Researcher: The target is a putative ABC transport system ATP-binding protein from Microbacterium: MTTSLITARGITRAYRSPAGAQTVVLDDVDLEIEAGSFTCLTGPSGSGKSTLLHCLSGLDRPDRGRVRFDGVDLGELDDRRASRLRRERMGFVFQHADFLDELSVGENVLLPVLARRGAAARGTRRWVDALFERLGVGHVRDSRPAALSGGERQRAGICRALVNRPDVVFADEPTGALHRDAADAVVELFAELHRGGTTVVLVTHDPVVAERAGTRHHLLDGRLDAVR

The starting binder is a nanobody: AVQLQASGGGFVQPGGSLRLSCAASGFTSDDYLLGWFRQAPGKEREFVSAILDDGDSAYYADSVKGRFTISRDNSKNTVYLQMNSLRAEDTATYYCAAIRIPWTTSPSIRIYWGQGTQVTVSS

Computed backbone of the complex, before any changes:
């Protein structure tokens, strides 16, 4: 039994500028993500939102502090085990979905299944079929990625993020390149995932998107506001 | 650096068999799939088969399913393609590939190509 899926304690991250000055992007950040929650990180451009999301998922290592995922300290994993954890337990949605043009859309969506260590999840075919239908991209499954609209690419990218039935989906500005109608549809999809029990962690600067989350945190100058 | 060396191509009669191999180095197996693509003259390179690093899960293009078998020897980091019941339309240059799966913000998906090996099936 766990009370939190992700715990972050004292997360500090800094980068050196080209001039050699050190810029602190995250400064002693504490955060807990409850299993099944829909959490949104907001803040101005350059406030550290994406850096925090990357630290929470193990895509980036903080300079100080500790992140635990389901009780496992991410800092104690070597690169191979960290990659396996992300592959098996996490889904990622980025502002611009990236695909291999040499593969069909369906093949691109299946890549995380093919890369998963151990036995493939049972029922994968039916789950993938259901994802394509639910996200409205079944008609382009056999197409090359170049044939897709921006909205279709983003929905196919969400299919890929969900194919391994992750415990958490991290979304970094998932609607930032979409017009309003497409953006609203994607946000509703994340709300549906949350209602189905999937943990969602979403970074956005759009307050309309942020209002859909059950928990919101504002990041300013590398620190989280105490928001309730 | 990712390096891929494919071998085993040749000339074969229809209905015959060939076994291709590809030795791979310079990457972690958890981040890469190994697989095969082919390119016939005047056509686009197309996917043939890929296998997970665990050796148990394989994926095949419809055109080769049932005739081709992919396998992997993790101790040698080598992938094999057993091609049975070969047909004239299987004539192509076959390429071994390593596909990096994106779990990072950048770079996303990457594909690394080995040199091709020619398979010719006489009519």
């Amino acid at each position: 039994m766990t009370t939190s899926l992700i715990t972050a304690r004292g997360i500090t991250r800094a980068y050196r500028s080209p001039a050699g000055a050190q810029t602190v992007v995250l400064d002693d950040v504490d955060l807990e993500i409850e299993a099944g929650s829909f959490t949104c990180l907001t803040g101005p451009s350059g406030s550290g939102k994406s850096t925090l999301l990357h630290c929470l998922s193990g895509l980036d290592r903080p300079d100080r502090g500790r992140v635990r995922f389901d009780g496992v300290d991410l800092g104690e994993l070597d690169d191979r085990r960290a990659s396996r954890l992300r592959r098996e337990r996490m889904g990622f949605v980025f502002q611009h979905a990236d695909f291999l043009d040499e593969l069909s859309v369906g093949e691109n969506v299946l890549l995380p299944v093919l890369a998963r260590r151990g036995a493939a999840a049972r029922g994968t075919r039916r789950w993938v079929d259901a994802l394509f239908e639910r996200l409205g991209v079944g008609h382009v499954r056999d197409s090359r990625p170049a044939a897709l609209s921006g909205g279709e690419r983003q929905r196919a990218g969400i299919c890929r993020a969900l194919v391994n039935r992750p415990d958490v989906v991290f979304a970094d500005e998932p609607t930032g390149a979409l017009h309003r109608d497409a953006a609203d549809a994607v946000v509703e999809l994340f709300a549906e995932l949350h209602r189905g029990g999937t943990t969602v962690v979403l970074v956005t600067h759009d307050p309309v998107v942020a209002e859909r989350a059950g928990t919101r945190h504002h990041l300013l100058d590398g620190r989280l506001d105490a928001v309730r | 650096a990712v390096q891929l060396q494919a071998s085993g191509g040749g000339f074969v009669q229809p209905g015959g068999s060939l076994r291709l191999s590809c030795a791979a180095s310079g990457f972690t197996s958890d981040d890469y799939l190994l697989g095969w693509f082919r390119q016939a003259p005047g056509k686009e390179r197309e996917f043939v088969s890929a296998i997970l690093d665990d050796g148990d899960s394989a994926y095949y293009a419809d055109s080769v399913k049932g005739r081709f078998t992919i396998s992997r020897d993790n101790s040698k980091n080598t992938v094999y393609l057993q091609m049975n019941s070969l047909r004239a339309e299987d004539t192509a240059t076959y390429y071994c590939a390593a596909i990096r799966i994106p779990w990072t913000t950048s770079p996303s998906i990457r594909i690394y190509w080995g040199q091709g090996t020619q398979v010719t099936v006489s009519s």

How does it sit?

Modeller: Nothing here has been made or tested; structures and binding outcomes alike are predictions. Numbering is sequential along each chain, not an antibody scheme. The binder's CDR1 meets target Arg80, Ser83 and Arg87, CDR2 covers the helix bearing target Leu114 and Ala115, and CDR3 sets Trp103 against target Phe92 and Pro112. The framework rests on target Glu102 and Leu103.

Researcher: In CDR1, p.Asp31Ile replaces a residue hydrogen-bonded to target Ser83. Is this mutant a stronger binder?

Modeller: No, it is predicted to be weaker. Isoleucine only grazes target Ser83 and Arg87, and probably suits that polar patch poorly.

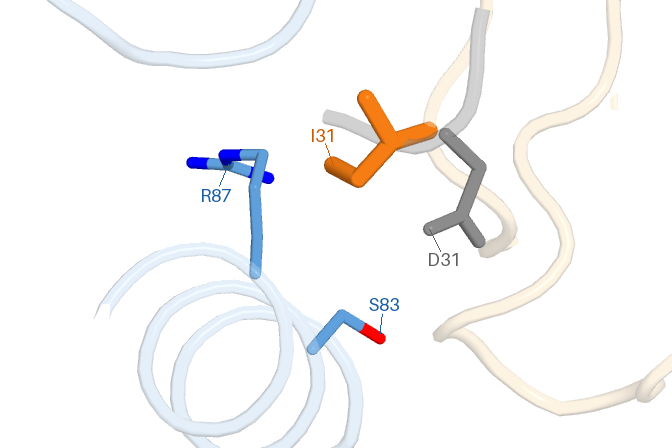
The change p.Asp31Ile beside target Ser83 and Arg87, with the old side chain gray, the new orange and target residues blue. The close-ups each come from a single predicted structure, whose polar contacts are dashed; some don't hold up in repeat predictions, and the text doesn't count them.

Researcher: Take p.Asp31Gln + p.Asp53Gln. Binder Asp31 bonds to target Ser83, while Asp53 in CDR2 brushes target Arg117. Is the pair worth keeping?

Modeller: Yes, predicted binding improves, making this the parent for further changes. Binder Gln31 grazes target Ser83 and Arg87, Gln53 has no lasting contact, and CDR3 gains packing on target Leu111 and Arg86. Staying polar at position 31 may help, but neither change can be credited alone.

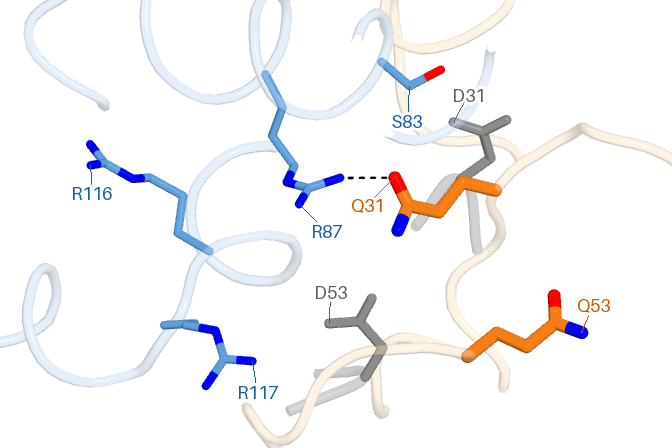
The changes p.Asp31Gln + p.Asp53Gln, with target Ser83, Arg87, Arg116 and Arg117.

Researcher: Thr104 in CDR3 makes backbone hydrogen bonds to target Ser83 and Arg86 and leans on Arg87. What is expected of p.Thr104Ser?

Modeller: Probably unchanged binding, so the parent stays. Serine keeps the bond to target Arg86, and threonine's methyl group seems dispensable.

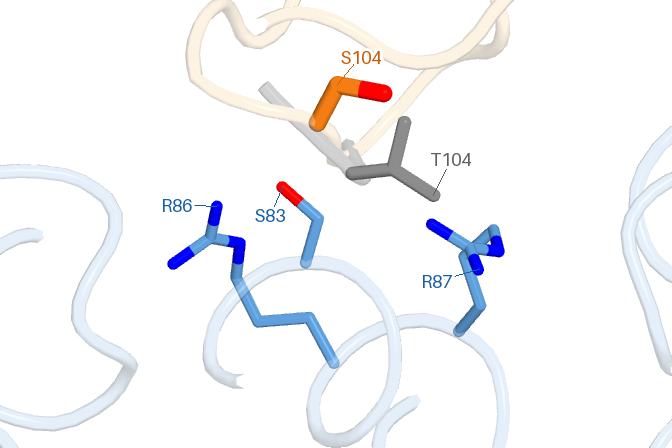
The change p.Thr104Ser, with target Ser83, Arg86 and Arg87.

Researcher: In CDR3, Thr105 skims target Leu59, Ser83 and Arg86, and Pro107 rests on target Phe94. Is p.Thr105Tyr + p.Pro107Leu a better binder than the parent?

Modeller: No, it is modelled as poorer. The tyrosine finds no steady partner, and the leucine only brushes target Asp98. Losing proline's packing and rigidity may contribute.

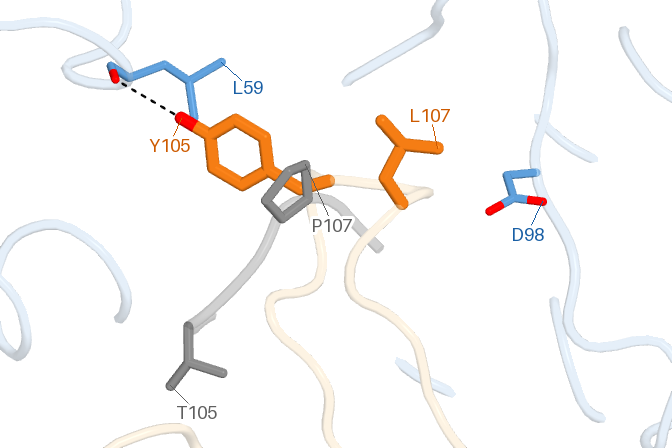
The changes p.Thr105Tyr + p.Pro107Leu near target Leu59 and Asp98, with the old binder overlaid on the new pose.

Researcher: Asp56 in CDR2 forms a salt bridge with target Arg117, and binder Trp103 lies against target Arg86, Phe92, Pro112, Arg160 and Ala161. Is binding better with p.Asp56Thr + p.Trp103Asp?

Modeller: No, it is predicted to be worse. The threonine loses the bridge, and the aspartate trades tryptophan's broad packing for a hydrogen bond to target Ser83. Either loss could be responsible.

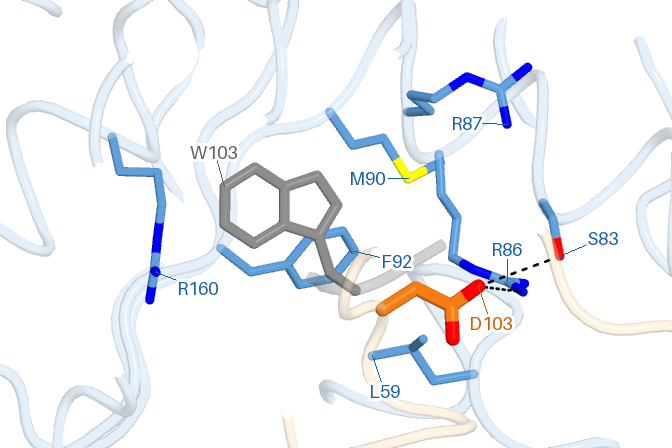
The change p.Trp103Asp, with target Ser83, Arg86, Phe92 and Arg160.

Researcher: Leu52 in CDR2 sits on target Ala115. Does p.Leu52Ser bind more tightly or more loosely than the parent?

Modeller: More tightly, by prediction, and it becomes the parent. Serine hardly touches the target, but binder Leu33 now reaches target Ala115, and binder Asp54 bonds to the backbone of target Gly118. A smaller residue may let its neighbours settle closer.

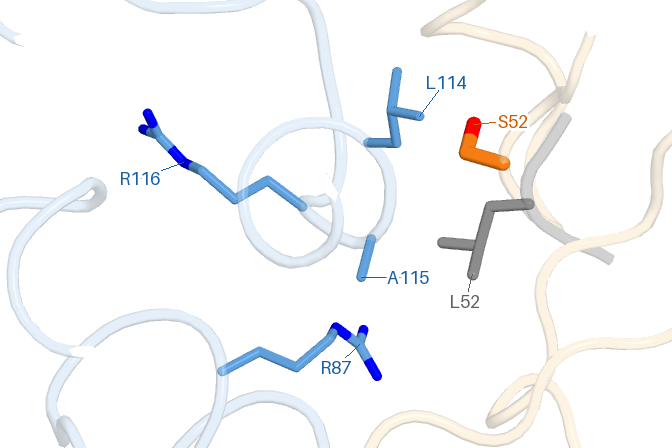
The change p.Leu52Ser, with target Leu114, Ala115 and Arg116.

Researcher: In CDR3, Trp103 contacts target Arg86, Phe92, Pro112 and Arg160, and Ile111 covers target Leu100. Is p.Trp103Asn + p.Ile111Lys a stronger binder?

Modeller: No, it is computed to be weaker. Lysine keeps the packing and adds a salt bridge to target Glu102, but asparagine holds no steady contact. Losing the large aromatic ring probably outweighs the bridge.

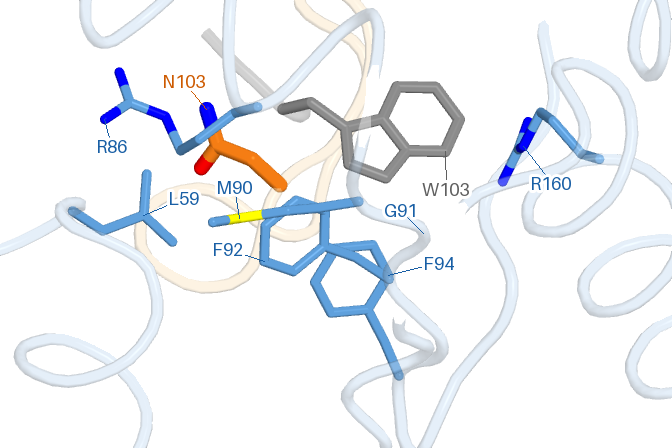
The change p.Trp103Asn, with target Arg86, Phe92 and Arg160.

Researcher: Binder Asp54 contacts target Arg117 and Gly118, and binder Thr104 bonds to target Ser83 and Arg86. Would p.Asp54Asn + p.Thr104Asp be worth keeping?

Modeller: Not especially; predicted binding barely changes. The new aspartate forms a salt bridge with target Arg87, while the asparagine loses the hydrogen bond to target Gly118. These may cancel.

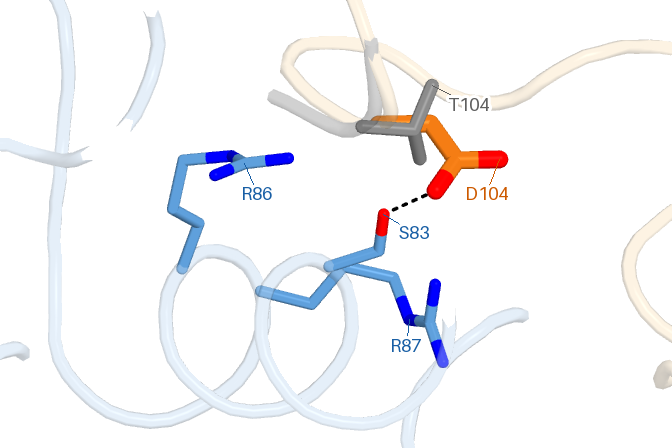
The change p.Thr104Asp, with target Ser83, Arg86 and Arg87.

Researcher: Binder Ser52 grazes target Leu114 and Arg116, and Ser106 in CDR3 grazes target Leu59. What is expected of p.Ser52Tyr + p.Ser106Asp?

Modeller: Probably diminished binding. The aspartate has no stable partner. Tyrosine presses on target Arg87 and Leu114, but binder Leu33 loses target Ala115, and binder Asp54 its bond to target Gly118. That fits crowding at position 52, though the added charge could also matter.

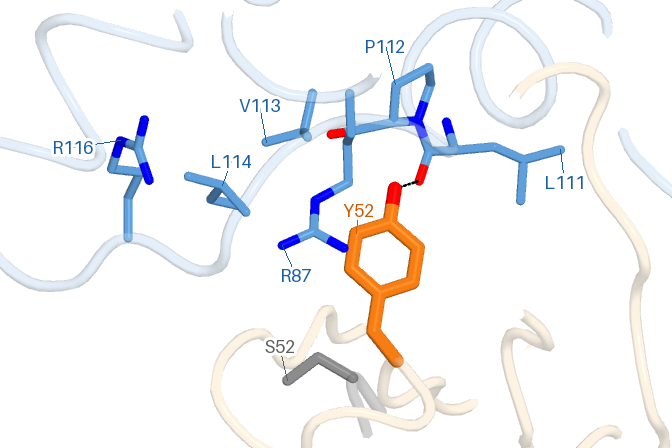
The change p.Ser52Tyr, with target Arg87, Leu114 and Arg116.

Researcher: Binder Thr105 lightly touches target Leu59 and Arg86. Is binding better with p.Thr105Ser?

Modeller: No, it is predicted to be on par with the parent, which stays. Serine makes no lasting contact, suggesting those light touches contribute little.

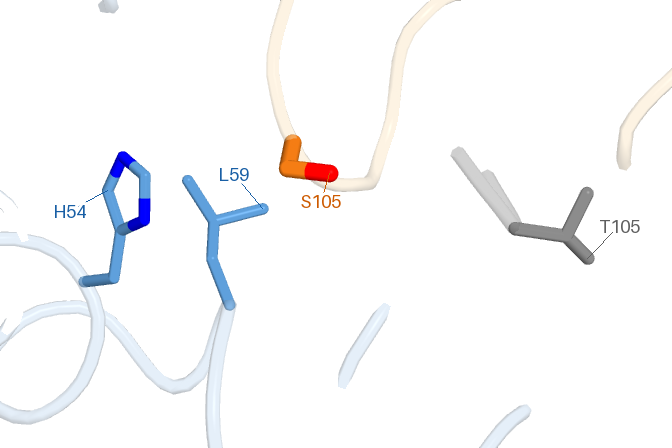
The change p.Thr105Ser near target His54 and Leu59, with the old binder overlaid on the new pose.

Researcher: Leu33 in CDR1 packs against target Leu114 and Ala115, and Ile99 in CDR3 against target Leu100. Does p.Leu33Tyr + p.Ile99Leu bind better?

Modeller: No, the prediction is far worse. Tyrosine keeps the same partners, the new leucine scarcely reaches target Leu100, and binder contacts with target Arg80 and Gly118 are lost elsewhere. The bulky ring may displace neighbouring loops, but its effect is not isolated.

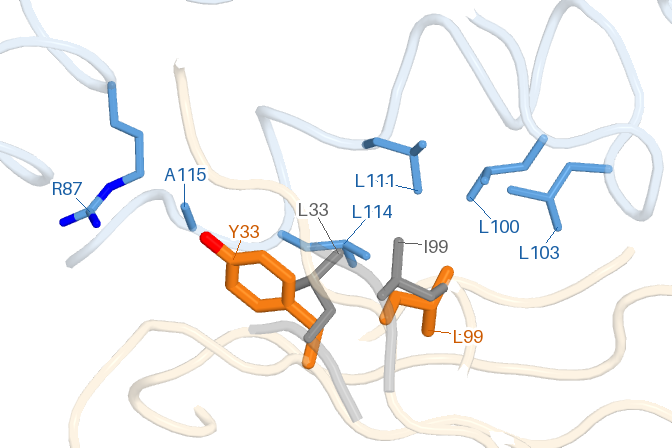
The changes p.Leu33Tyr + p.Ile99Leu, with target Leu100, Leu114 and Ala115.

Researcher: Tyr59 in CDR2 lies on target Leu110 and Leu114, and binder Thr104 bonds to target Ser83 and Arg86. Does p.Tyr59Met + p.Thr104Ser bind more tightly or more loosely?

Modeller: More tightly in the model, so this becomes the parent. Both positions keep their partners, binder Ser52 gains packing on target Leu114, and binder Gln53 bonds to the backbone of target Ala115. Flexible methionine may fit the leucines better. It is the likelier cause, since p.Thr104Ser alone is neutral, albeit in an earlier parent.

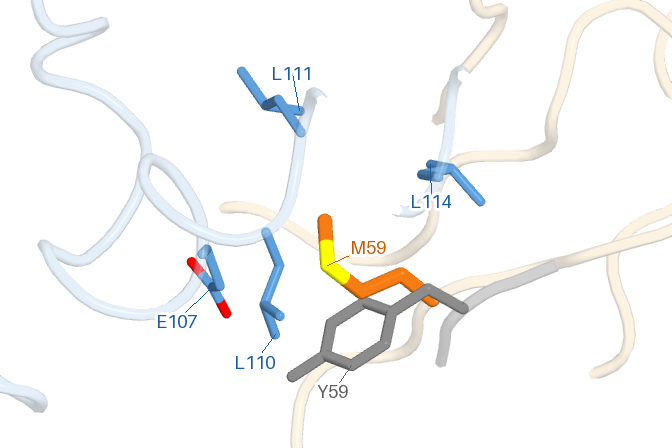
The change p.Tyr59Met, with target Glu107, Leu110, Leu111 and Leu114.

Researcher: Binder Pro107 rests on target Phe94. Is p.Pro107Thr a stronger binder?

Modeller: No, it is predicted to bind about as well, and is not kept. Threonine packs against target Phe94 and His54, so proline itself seems unnecessary.

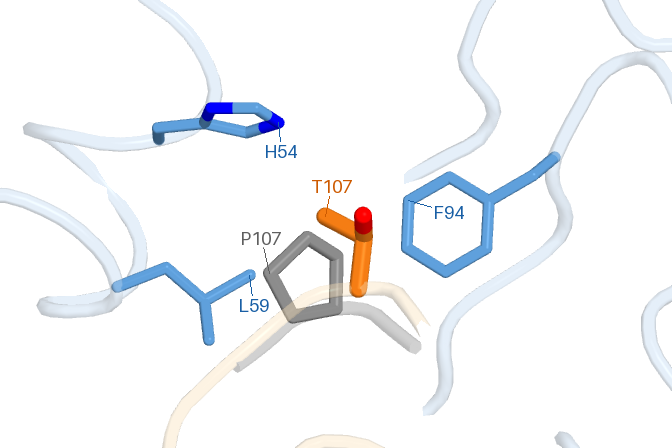
The change p.Pro107Thr, with target His54, Leu59 and Phe94.

Researcher: Binder Asp54 now only skims target Arg117 and Gly118, and Ser108 in CDR3 skims target Asp98. Is p.Asp54Leu + p.Ser108Lys worth keeping?

Modeller: Not especially; computed binding hardly moves. Leucine lies along target Arg117, but lysine forms no salt bridge with target Asp98. Both positions appear peripheral.

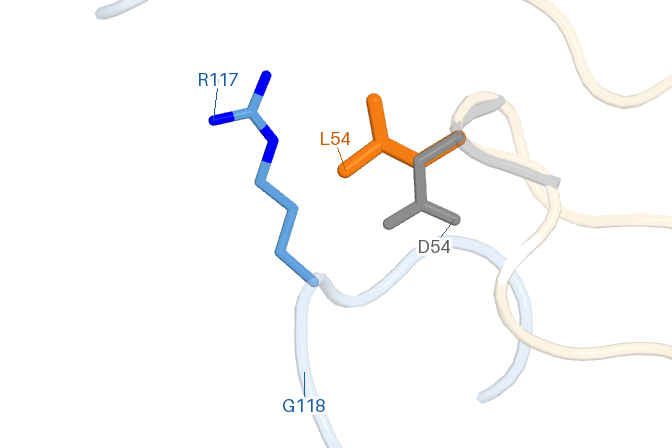
The change p.Asp54Leu, with target Arg117 and Gly118.

Researcher: In CDR3, Pro107 contacts target Phe94, while Arg110 has no steady partner. What is expected of p.Pro107Val + p.Arg110Gly?

Modeller: Probably unchanged binding, so the parent stands. Valine loses target Phe94, and glycine grazes target Leu100. Proline's packing therefore looks dispensable, and may not explain the decline with p.Thr105Tyr + p.Pro107Leu.

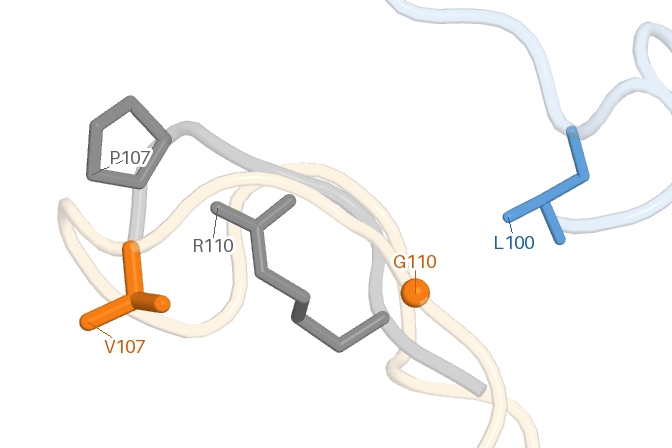
The changes p.Pro107Val + p.Arg110Gly near target Leu100, with the old binder overlaid on the new pose.

Researcher: Ile109 in CDR3 covers target Leu100 and makes a backbone hydrogen bond to target Asp98. Is p.Ile109Asp a better binder than the parent?

Modeller: No, they are predicted to be on par, and the parent stays. Aspartate loses both contacts, while binder Arg110 moves onto target Leu100. The contacts do not fully explain this tolerance.

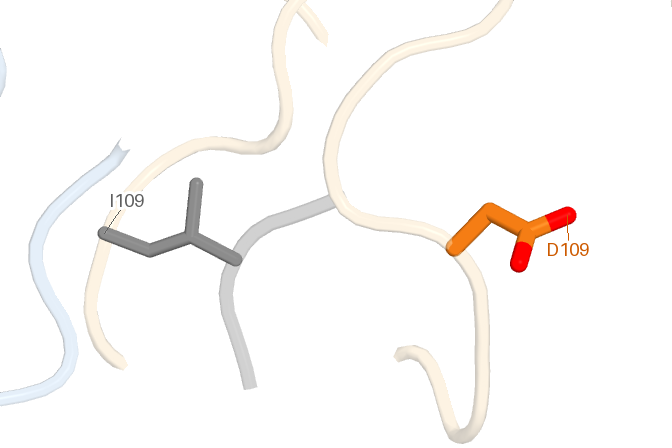
The change p.Ile109Asp, with the old binder overlaid on the new pose and no target residue near enough to draw.

Researcher: Which design is best overall?

Modeller: The one carrying p.Asp31Gln + p.Leu52Ser + p.Asp53Gln + p.Tyr59Met + p.Thr104Ser. It is predicted to bind far better than the start, with a confidently modelled interface: AVQLQASGGGFVQPGGSLRLSCAASGFTSDQYLLGWFRQAPGKEREFVSAISQDGDSAMYADSVKGRFTISRDNSKNTVYLQMNSLRAEDTATYYCAAIRIPWSTSPSIRIYWGQGTQVTVSS

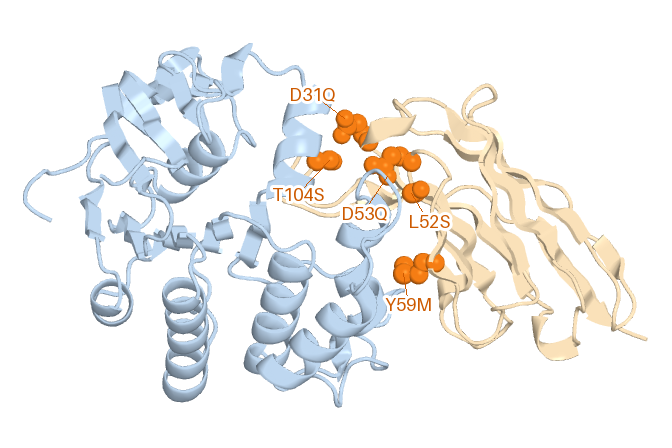
The final complex, with the target pale blue, the binder pale orange and side chains differing from the start as orange spheres.

Researcher: What does this target want from a binder?

Modeller: The predictions favor broad hydrophobic packing with polar edges. Binder Trp103 lies against target Phe92 and Pro112, binder Leu33 and Met59 cover the helix around target Leu114, and binder Ile99 meets target Leu100. Framework Phe37 and Phe47 cover target Leu103, though neither is varied here.

Within the binder, they also favor a small residue at 52 and glutamines at 31 and 53, judged as a pair. Position 104 bonds through its backbone and tolerates several side chains. They disfavor isoleucine at 31 and, on evidence from paired changes, small polar residues at 103 and bulky tyrosine at 33 or 52. An added salt bridge is no guarantee of better predicted binding.